Reading a nanobody interface with a GyrI-like protein

The target, a GyrI-like domain-containing protein from Eubacteriales: MEYDIVTLEEKKVIGLEGRTSNQDPRMQEVIGGLWQQLYGQGCYGQIQDKSNDRAIGLYSDYENQDAGLYSITVGCEVKAVPDVIAEPFVLKVIPAGRYARFEIYGDEVEAVGQLWGEIWKLPLKRTFTGDFEEYYPVEEGREPKICVYIAVR

The starting nanobody: QVQLQESGGGLVQPGGSLRLSCAASGRIERVEGASWFRQAPGKEREFVAVALVIGGRRFYADSVQGRFTVSRDDAKNTVYLQMNSLKPEDTAVYYCAITLRDDSGDLQTYWGQGTQVTVSS

The two are predicted to dock like this:
């Protein structure tokens, strides 16, 4: 399992939020439902002032690290935050700091789930301040790409 | 002016398999996402699976994880749901929902009419 340590500036994310835990018997329904709502119900296109054409799955607001409730917010990074954020959207902030960045390529849907399993085994000095997946558009001639960022000291 | 054609439902014994298809026709630029929902008698419609174009990622409800696979054939604008190891609890009407980018570049979501899946011995 290879990763880079990178330093990121603060990111502002507007998206759709849900609460769940790794022990929730409906966890995948919560997460998958948010992604379906974002893309399947056209919410992604309603977000203004996007920084790029990627999508973000943000895990944040942990009650007890991996053992408790957390927020999952699916959306995108924005350059500017509007004065009013209309429901159902929320604003989250990914703090500036250091992150372990993992890159996954190809059509292996299970790769992200397997990656998270491997990450939990790594001796990372995690801060639990905001961990996120960054989804890249699949354009002509390019393979699917997801980057996973784990906040570290 | 997009039409969805669902097929592949039916009666199957427990442990069996079915493959549902949902083909989109009409003026289609590209499929941006596809999902499957199901509704059993007396219950609310529930999420089953979604295939996103972005990131190439797929998500599944916990009740079907490891048994169902959603896939897309972009050349045919068709979405599939492969259902393996079927259980009586999977008995429901299955609906596809397909999100397309239309000629104006707007995202639009279309729903299929539903196809019955019955798992019984």

The site combines a helical face of the target, including Gly32, Trp35 and Tyr39, with strands bearing Glu133 and Tyr135 and nearby loops. The nanobody, our binder, meets it with CDR2, CDR3 and framework residues, numbered sequentially rather than by an antibody scheme. All structures and outcomes here are model predictions, and experiments might disagree. Each round makes swaps in the template, the best design so far.

Round 1 puts serine in place of Gly55, tyrosine in place of Arg58 and leucine in place of Phe59, all in CDR2. On the target, Gly55 hydrogen-bonds backbone to backbone with Tyr136, Arg58 touches Val109, and Phe59 covers Ile31, Gly32 and Trp35. Is weaker binding predicted?

Result: Yes, much weaker binding is predicted, and no reliable pose emerges. Leucine may cover the helix less well, but the three swaps cannot be separated.

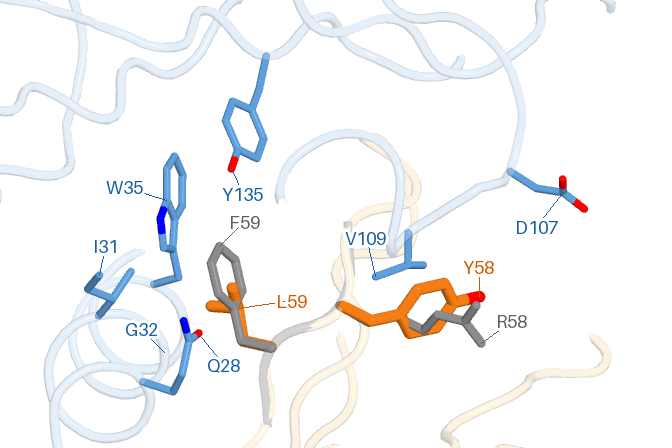
Binder Leu59 and Tyr58 on the template's pose near target Trp35 and Val109, with old side chains gray, new ones orange and the target blue. These views use one predicted model apiece and draw its polar contacts as dashes; some don't hold up in repeat predictions, and the text doesn't count them.

Round 2 puts serine in place of Leu52, which rests against target Trp35 and Tyr39, along with asparagine in place of Gly55 and methionine in place of Phe59. Is predicted binding stronger, weaker or unchanged?

Result: Far weaker, by prediction, with no dependable placement. Lost hydrophobic surface or crowding at position 55 could be responsible.

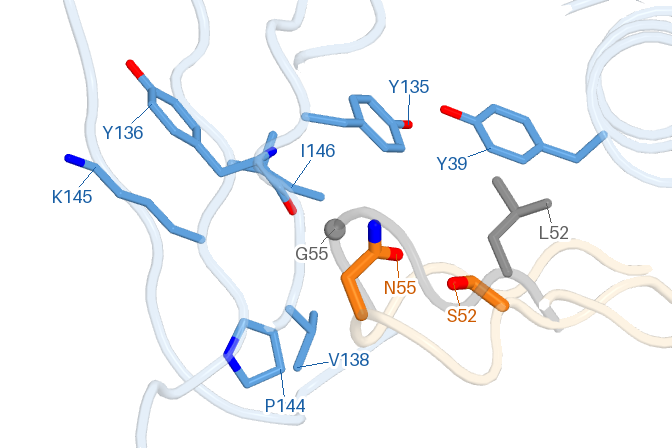
Binder Asn55 and Ser52 on the template's pose near target Tyr39, Tyr135 and Tyr136.

Round 3 puts leucine in place of Ile54 in CDR2, and arginine in place of Leu100 and leucine in place of Gly105 in CDR3. Only Ile54 has steady contacts, with target Tyr39, Arg54, Ala55 and Tyr135 through Pro137. Good idea or bad?

Result: Good idea; predicted affinity rises, and this becomes the template. The pose shifts, setting Leu54 against target Tyr135, Val138, Pro144 and Ile146. Leu105 meets target Asp53, while Arg100 finds no steady partner. Binder Arg30 and Glu32 reach target Val138, Gly55 changes backbone partners, and binder Glu46 escapes the like charge of target Glu29. The new seating may explain the gain, though no single swap can claim it.

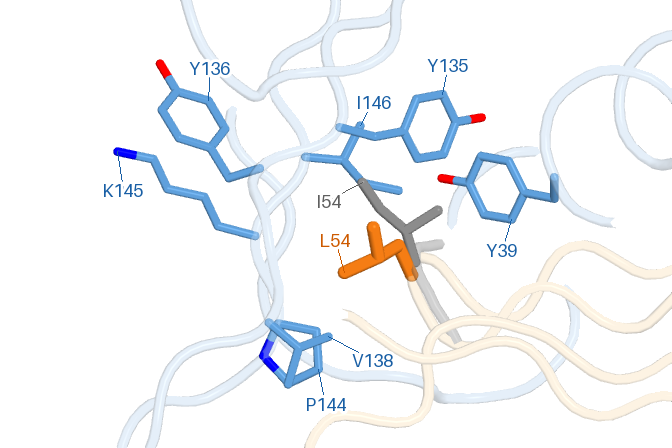
Leucine in place of binder Ile54, overlaid in the variant's pose, near target Tyr135, Val138, Pro144 and Ile146.

Round 4 puts isoleucine in place of Arg30 in CDR1, and serine in place of Gly55 and valine in place of Arg57 in CDR2. Gly55 now bonds to the backbone of target Ala111 and Val112. Arg57 lies against target Val112, hydrogen-bonds to Tyr135 and forms a salt bridge with Glu133. Is this a step backward?

Result: Yes, modelled binding worsens sharply, leaving no trustworthy pose. Valine cannot make a salt bridge, which is one possible cause among several.

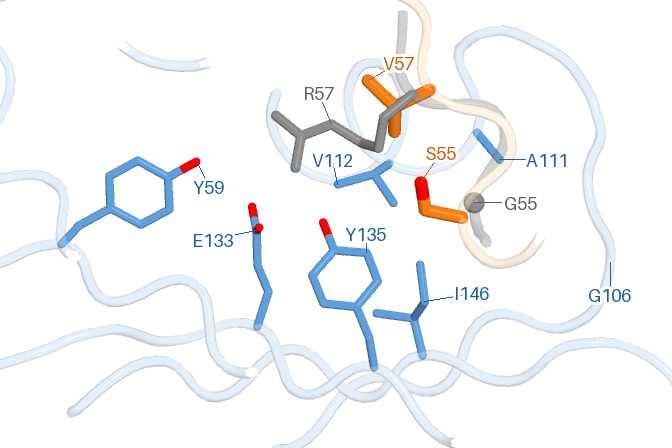
Binder Ser55 and Val57 on the template's pose near target Ala111, Val112 and Glu133.

Round 5 puts lysine alone in place of Arg57, the partner of target Glu133 and Tyr135. Is the variant predicted to be a poorer binder?

Result: Yes, it is predicted to be far poorer, and its placement is uncertain. Charge alone seems insufficient: arginine's longer reach and flat guanidinium group probably let it serve both partners.

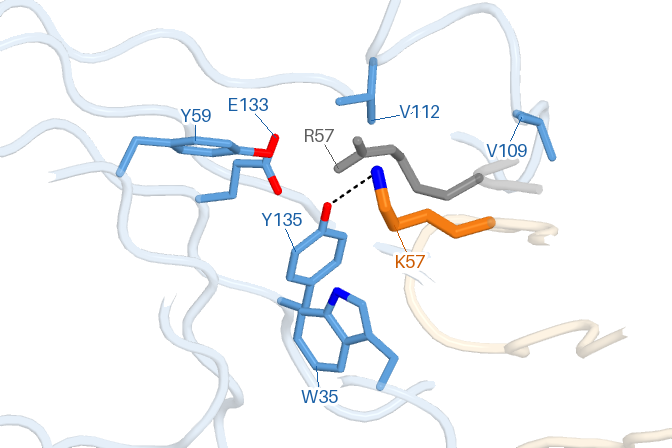
Lysine in place of binder Arg57, near target Val112, Glu133 and Tyr135.

Round 6 puts glycine back in place of Leu105, which touches target Asp53. Is weaker binding to be expected?

Result: No, comparable binding is expected, and the template keeps leucine. Glycine only grazes target Tyr44. The leucine contact apparently adds little, so the gain in round 3 more likely comes from its companions.

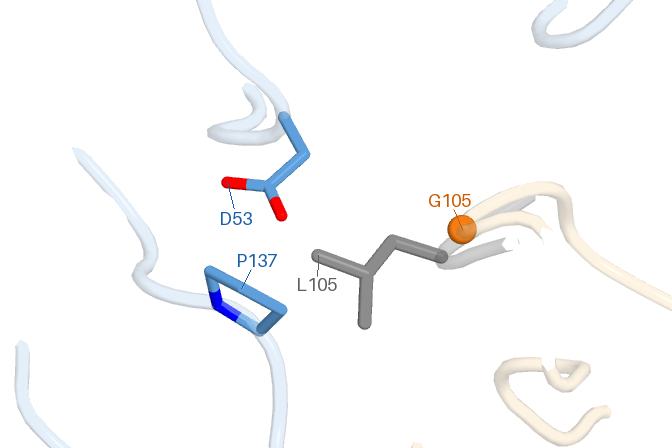
Glycine in place of binder Leu105, near target Asp53 and Pro137.

Round 7 puts proline in place of Gly56, whose backbone in CDR2 hydrogen-bonds to that of target Glu110. Which bin does the prediction fall in: stronger, weaker or no change?

Result: Much weaker in the model, which cannot settle on a pose. Proline lacks an amide hydrogen and restricts the backbone, and either could disrupt this turn.

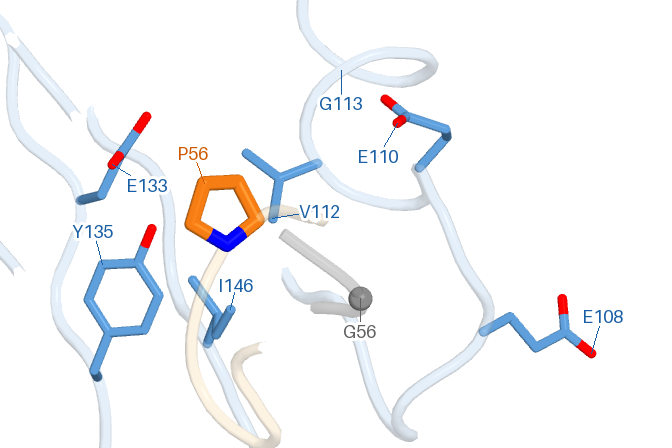
Binder Pro56 on the template's pose near target Glu108, Glu110 and Val112.

Round 8 puts threonine in place of Val50, histidine in place of Arg57 and isoleucine in place of Leu107. Val50, in CDR2, touches target Gly32, and Leu107, in CDR3, touches target Tyr39 and Tyr44. Good idea or bad?

Result: Bad idea; predicted binding drops steeply, without a credible pose. Given round 5, losing Arg57 could suffice, so we learn little about the other two.

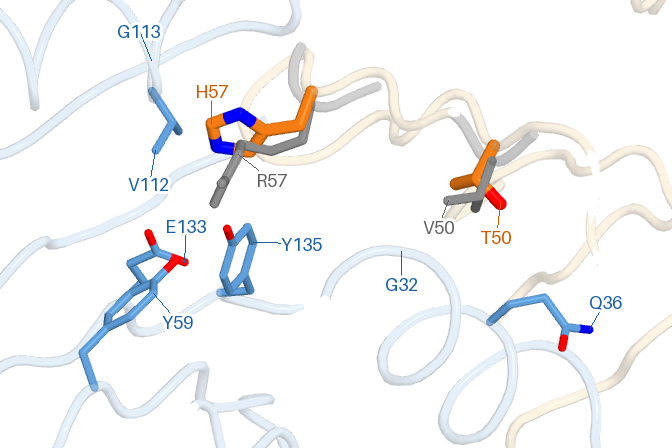
Binder His57 and Thr50 on the template's pose near target Gly32, Glu133 and Tyr135.

Round 9 puts phenylalanine in place of Leu54, which sits among target Tyr135, Val138, Pro144 and Ile146. Would that set the binder back?

Result: No, it is a predicted step forward and becomes the template. Phe54 keeps those neighbours and adds target Tyr136. Binder Val53 reaches target Pro144 and Arg30 reaches target Glu140, although Gly56 loses its bond to Glu110. The broad ring probably fills this hydrophobic patch more completely.

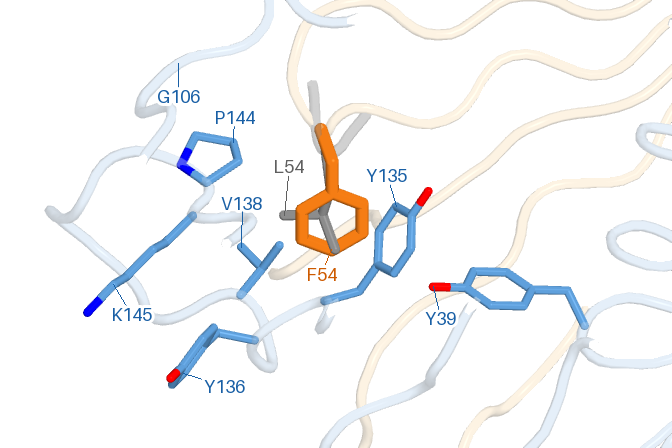
Phenylalanine in place of binder Leu54, near target Tyr135, Tyr136, Val138 and Pro144.

Round 10 puts valine in place of Arg27, a CDR1 residue with no steady target contact. Is a poorer binder predicted?

Result: Yes, a poorer one by prediction. Valine has no steady contact either, yet binder Arg30 leaves target Val138 and Glu140, and binder Gln65 leaves target Gln28. The effect appears indirect, perhaps through loop shape or charge.

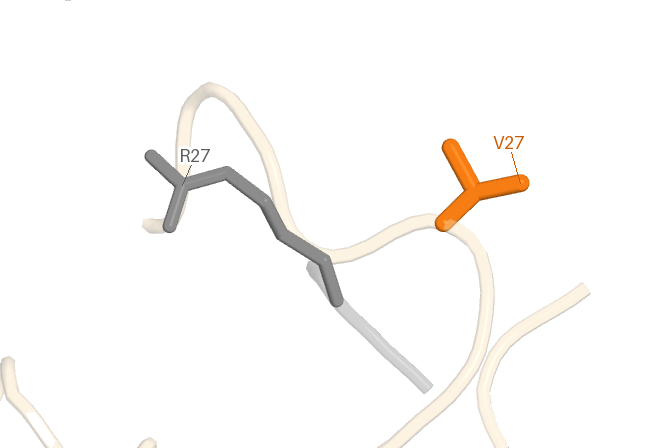
Valine in place of binder Arg27, overlaid in the variant's pose, with no target residue close enough to draw.

Round 11 puts phenylalanine in place of Arg58, which only brushes target Gln28 and Val109. Would we anticipate a loss?

Result: Yes, far weaker binding is predicted. The ring lies against target Val109 and Glu110, but hydrogen bonds disappear between binder Glu32 and target Tyr39, and between Gly56 and target Glu108. Removing a positive charge beside an acidic loop may also cost something.

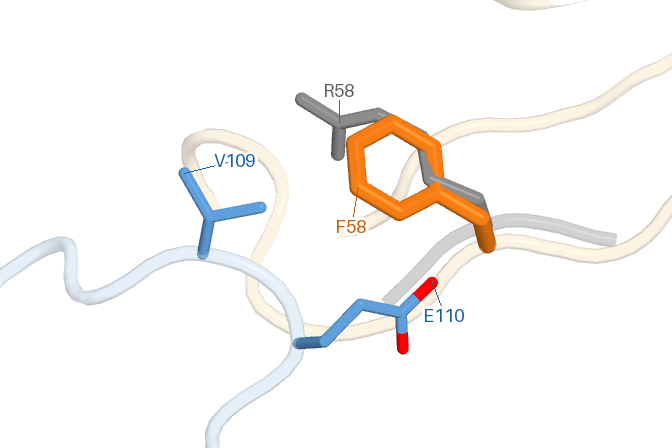
Phenylalanine in place of binder Arg58, near target Val109 and Glu110.

Round 12 puts serine in place of Val53, alanine in place of Gly55 and tyrosine in place of Arg57. Val53 touches target Pro144, and Gly55 bonds to the backbone of target Gly106, Ala111 and Val112. Is computed binding stronger, weaker or the same?

Result: Much weaker, as computed, with no convincing pose. Even a methyl group might crowd position 55, but the loss of Arg57 clouds that inference.

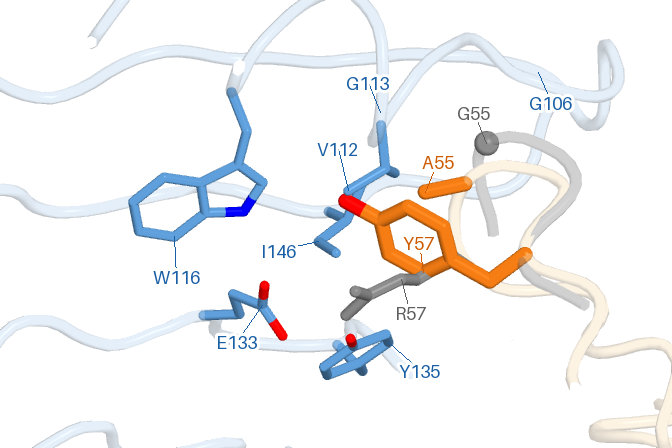
Binder Ala55 and Tyr57 on the template's pose near target Gly106, Val112 and Glu133.

Round 13 puts tryptophan in place of Leu52, the neighbour of target Trp35 and Tyr39. Is that a good idea?

Result: No, predicted affinity falls heavily. Trp52 meets target Gln36, Tyr39 and Gly40 and gives up Trp35. Phe54 gains helix contacts, but binder Arg30 and Glu32 both lose contacts. The bulky ring seems to unseat its surroundings.

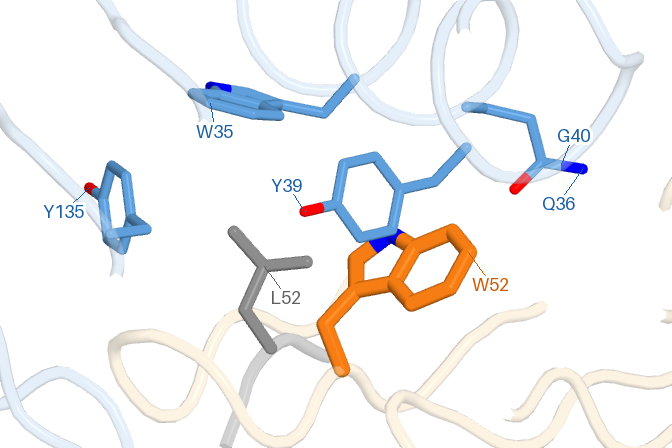
Tryptophan in place of binder Leu52, near target Trp35, Gln36, Tyr39 and Gly40.

Round 14 puts phenylalanine in place of Glu29, asparagine in place of Gly56 and methionine in place of Arg57. Glu29, in CDR1, sits against the like charge of target Glu140, and Gly56 bonds to the backbone of target Glu108. Is this a step backward?

Result: Yes, a large one in the model, and no firm pose appears. Any relief from repulsion may be outweighed by losing the salt bridge.

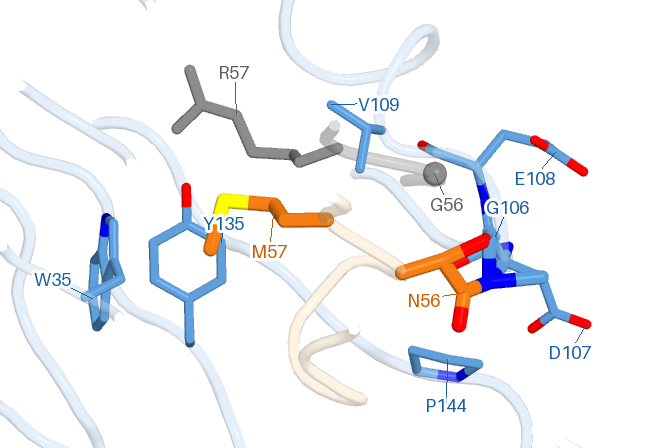
Binder Met57 and Asn56 near target Glu108, Val109 and Tyr135.

Round 15 puts lysine in place of Arg101. This CDR3 arginine rests on target Pro137 and hydrogen-bonds to Tyr44 and the backbone of Asp53. Is the variant poorer?

Result: Yes, far poorer by prediction, with its position unresolved. Lysine's single amino group probably cannot span both hydrogen-bond partners.

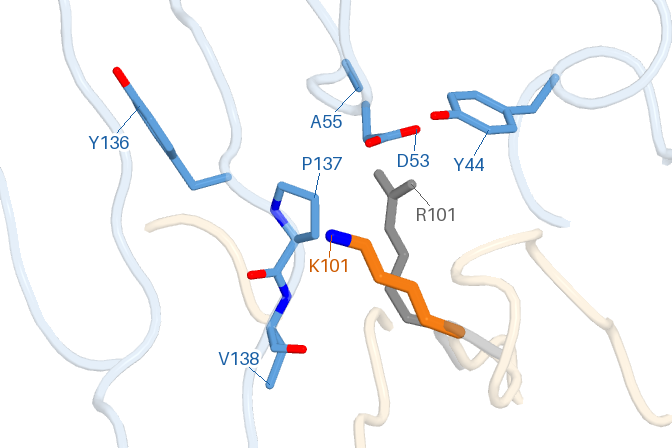
Binder Lys101 on the template's pose near target Tyr44, Asp53 and Pro137.

Round 16 puts phenylalanine in place of Glu29, leucine in place of Phe54 and glutamine in place of Arg101, altering the residues facing target Glu140, Tyr136 and Tyr44 respectively. Is weaker binding expected?

Result: Yes, much weaker binding is expected, and no pose is reliable. Rounds 9 and 15 make the last two swaps suspects; the effect of Phe29 remains unknown.

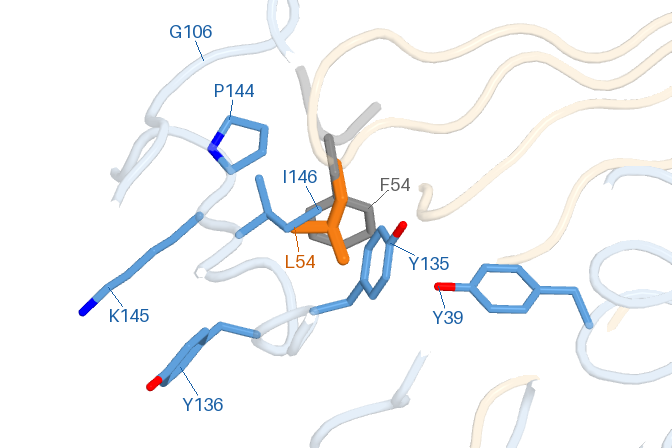
Leucine in place of binder Phe54, on the template's pose, near target Tyr135, Tyr136 and Pro144.

Round 17 puts asparagine in place of Phe59, which covers target Gln28, Ile31, Gly32 and Trp35. Is modelled binding stronger, weaker or unchanged?

Result: Far weaker, the model predicts, and it finds no secure placement. Target Gly32 leaves a flat opening on the helix that likely suits a ring better than a small polar amide.

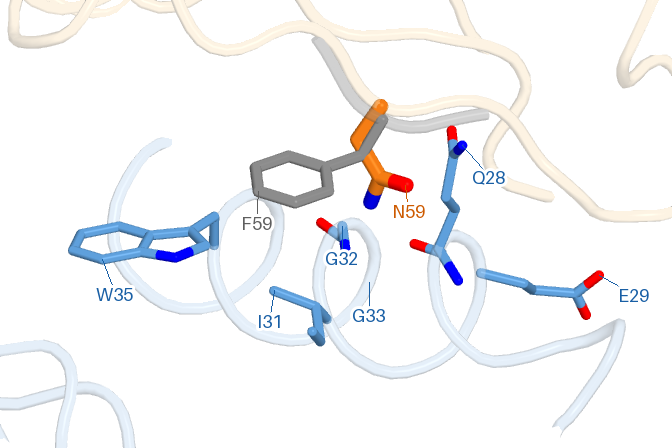
Binder Asn59 on the template's pose near target Ile31, Gly32 and Trp35.

The best design is the template from round 9, carrying Phe54, Arg100 and Leu105. It has a confidently modelled interface and is predicted to bind far better than the start.

Its sequence: QVQLQESGGGLVQPGGSLRLSCAASGRIERVEGASWFRQAPGKEREFVAVALVFGGRRFYADSVQGRFTVSRDDAKNTVYLQMNSLKPEDTAVYYCAITRRDDSLDLQTYWGQGTQVTVSS

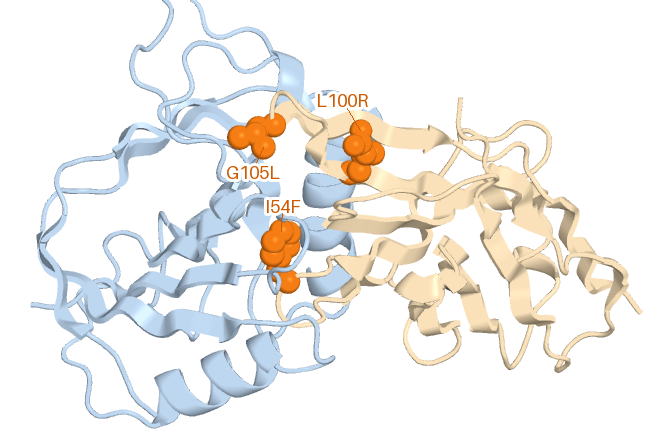
The final complex, target pale blue and binder pale orange, with side chains that differ from the start as orange spheres.

What does this target want from a binder? The predictions favor CDR2 as the centre of the interface: an aromatic ring at 54 for the patch around target Tyr135 and Pro144, phenylalanine at 59 over target Gly32, and a moderately sized leucine at 52 against target Trp35 and Tyr39. They favor arginine at 57 for target Glu133 and Tyr135, and at 101 for target Tyr44 and Asp53. Glycines at 55 and 56 appear to suit the close backbone pairing, though 55 is never changed alone. Position 105 accepts leucine or glycine.

The predictions argue against lysine at 57 or 101, proline at 56, tryptophan at 52 and asparagine at 59. They also discourage hydrophobic replacements for Arg27 and Arg58, which seem to matter despite making little or no direct contact.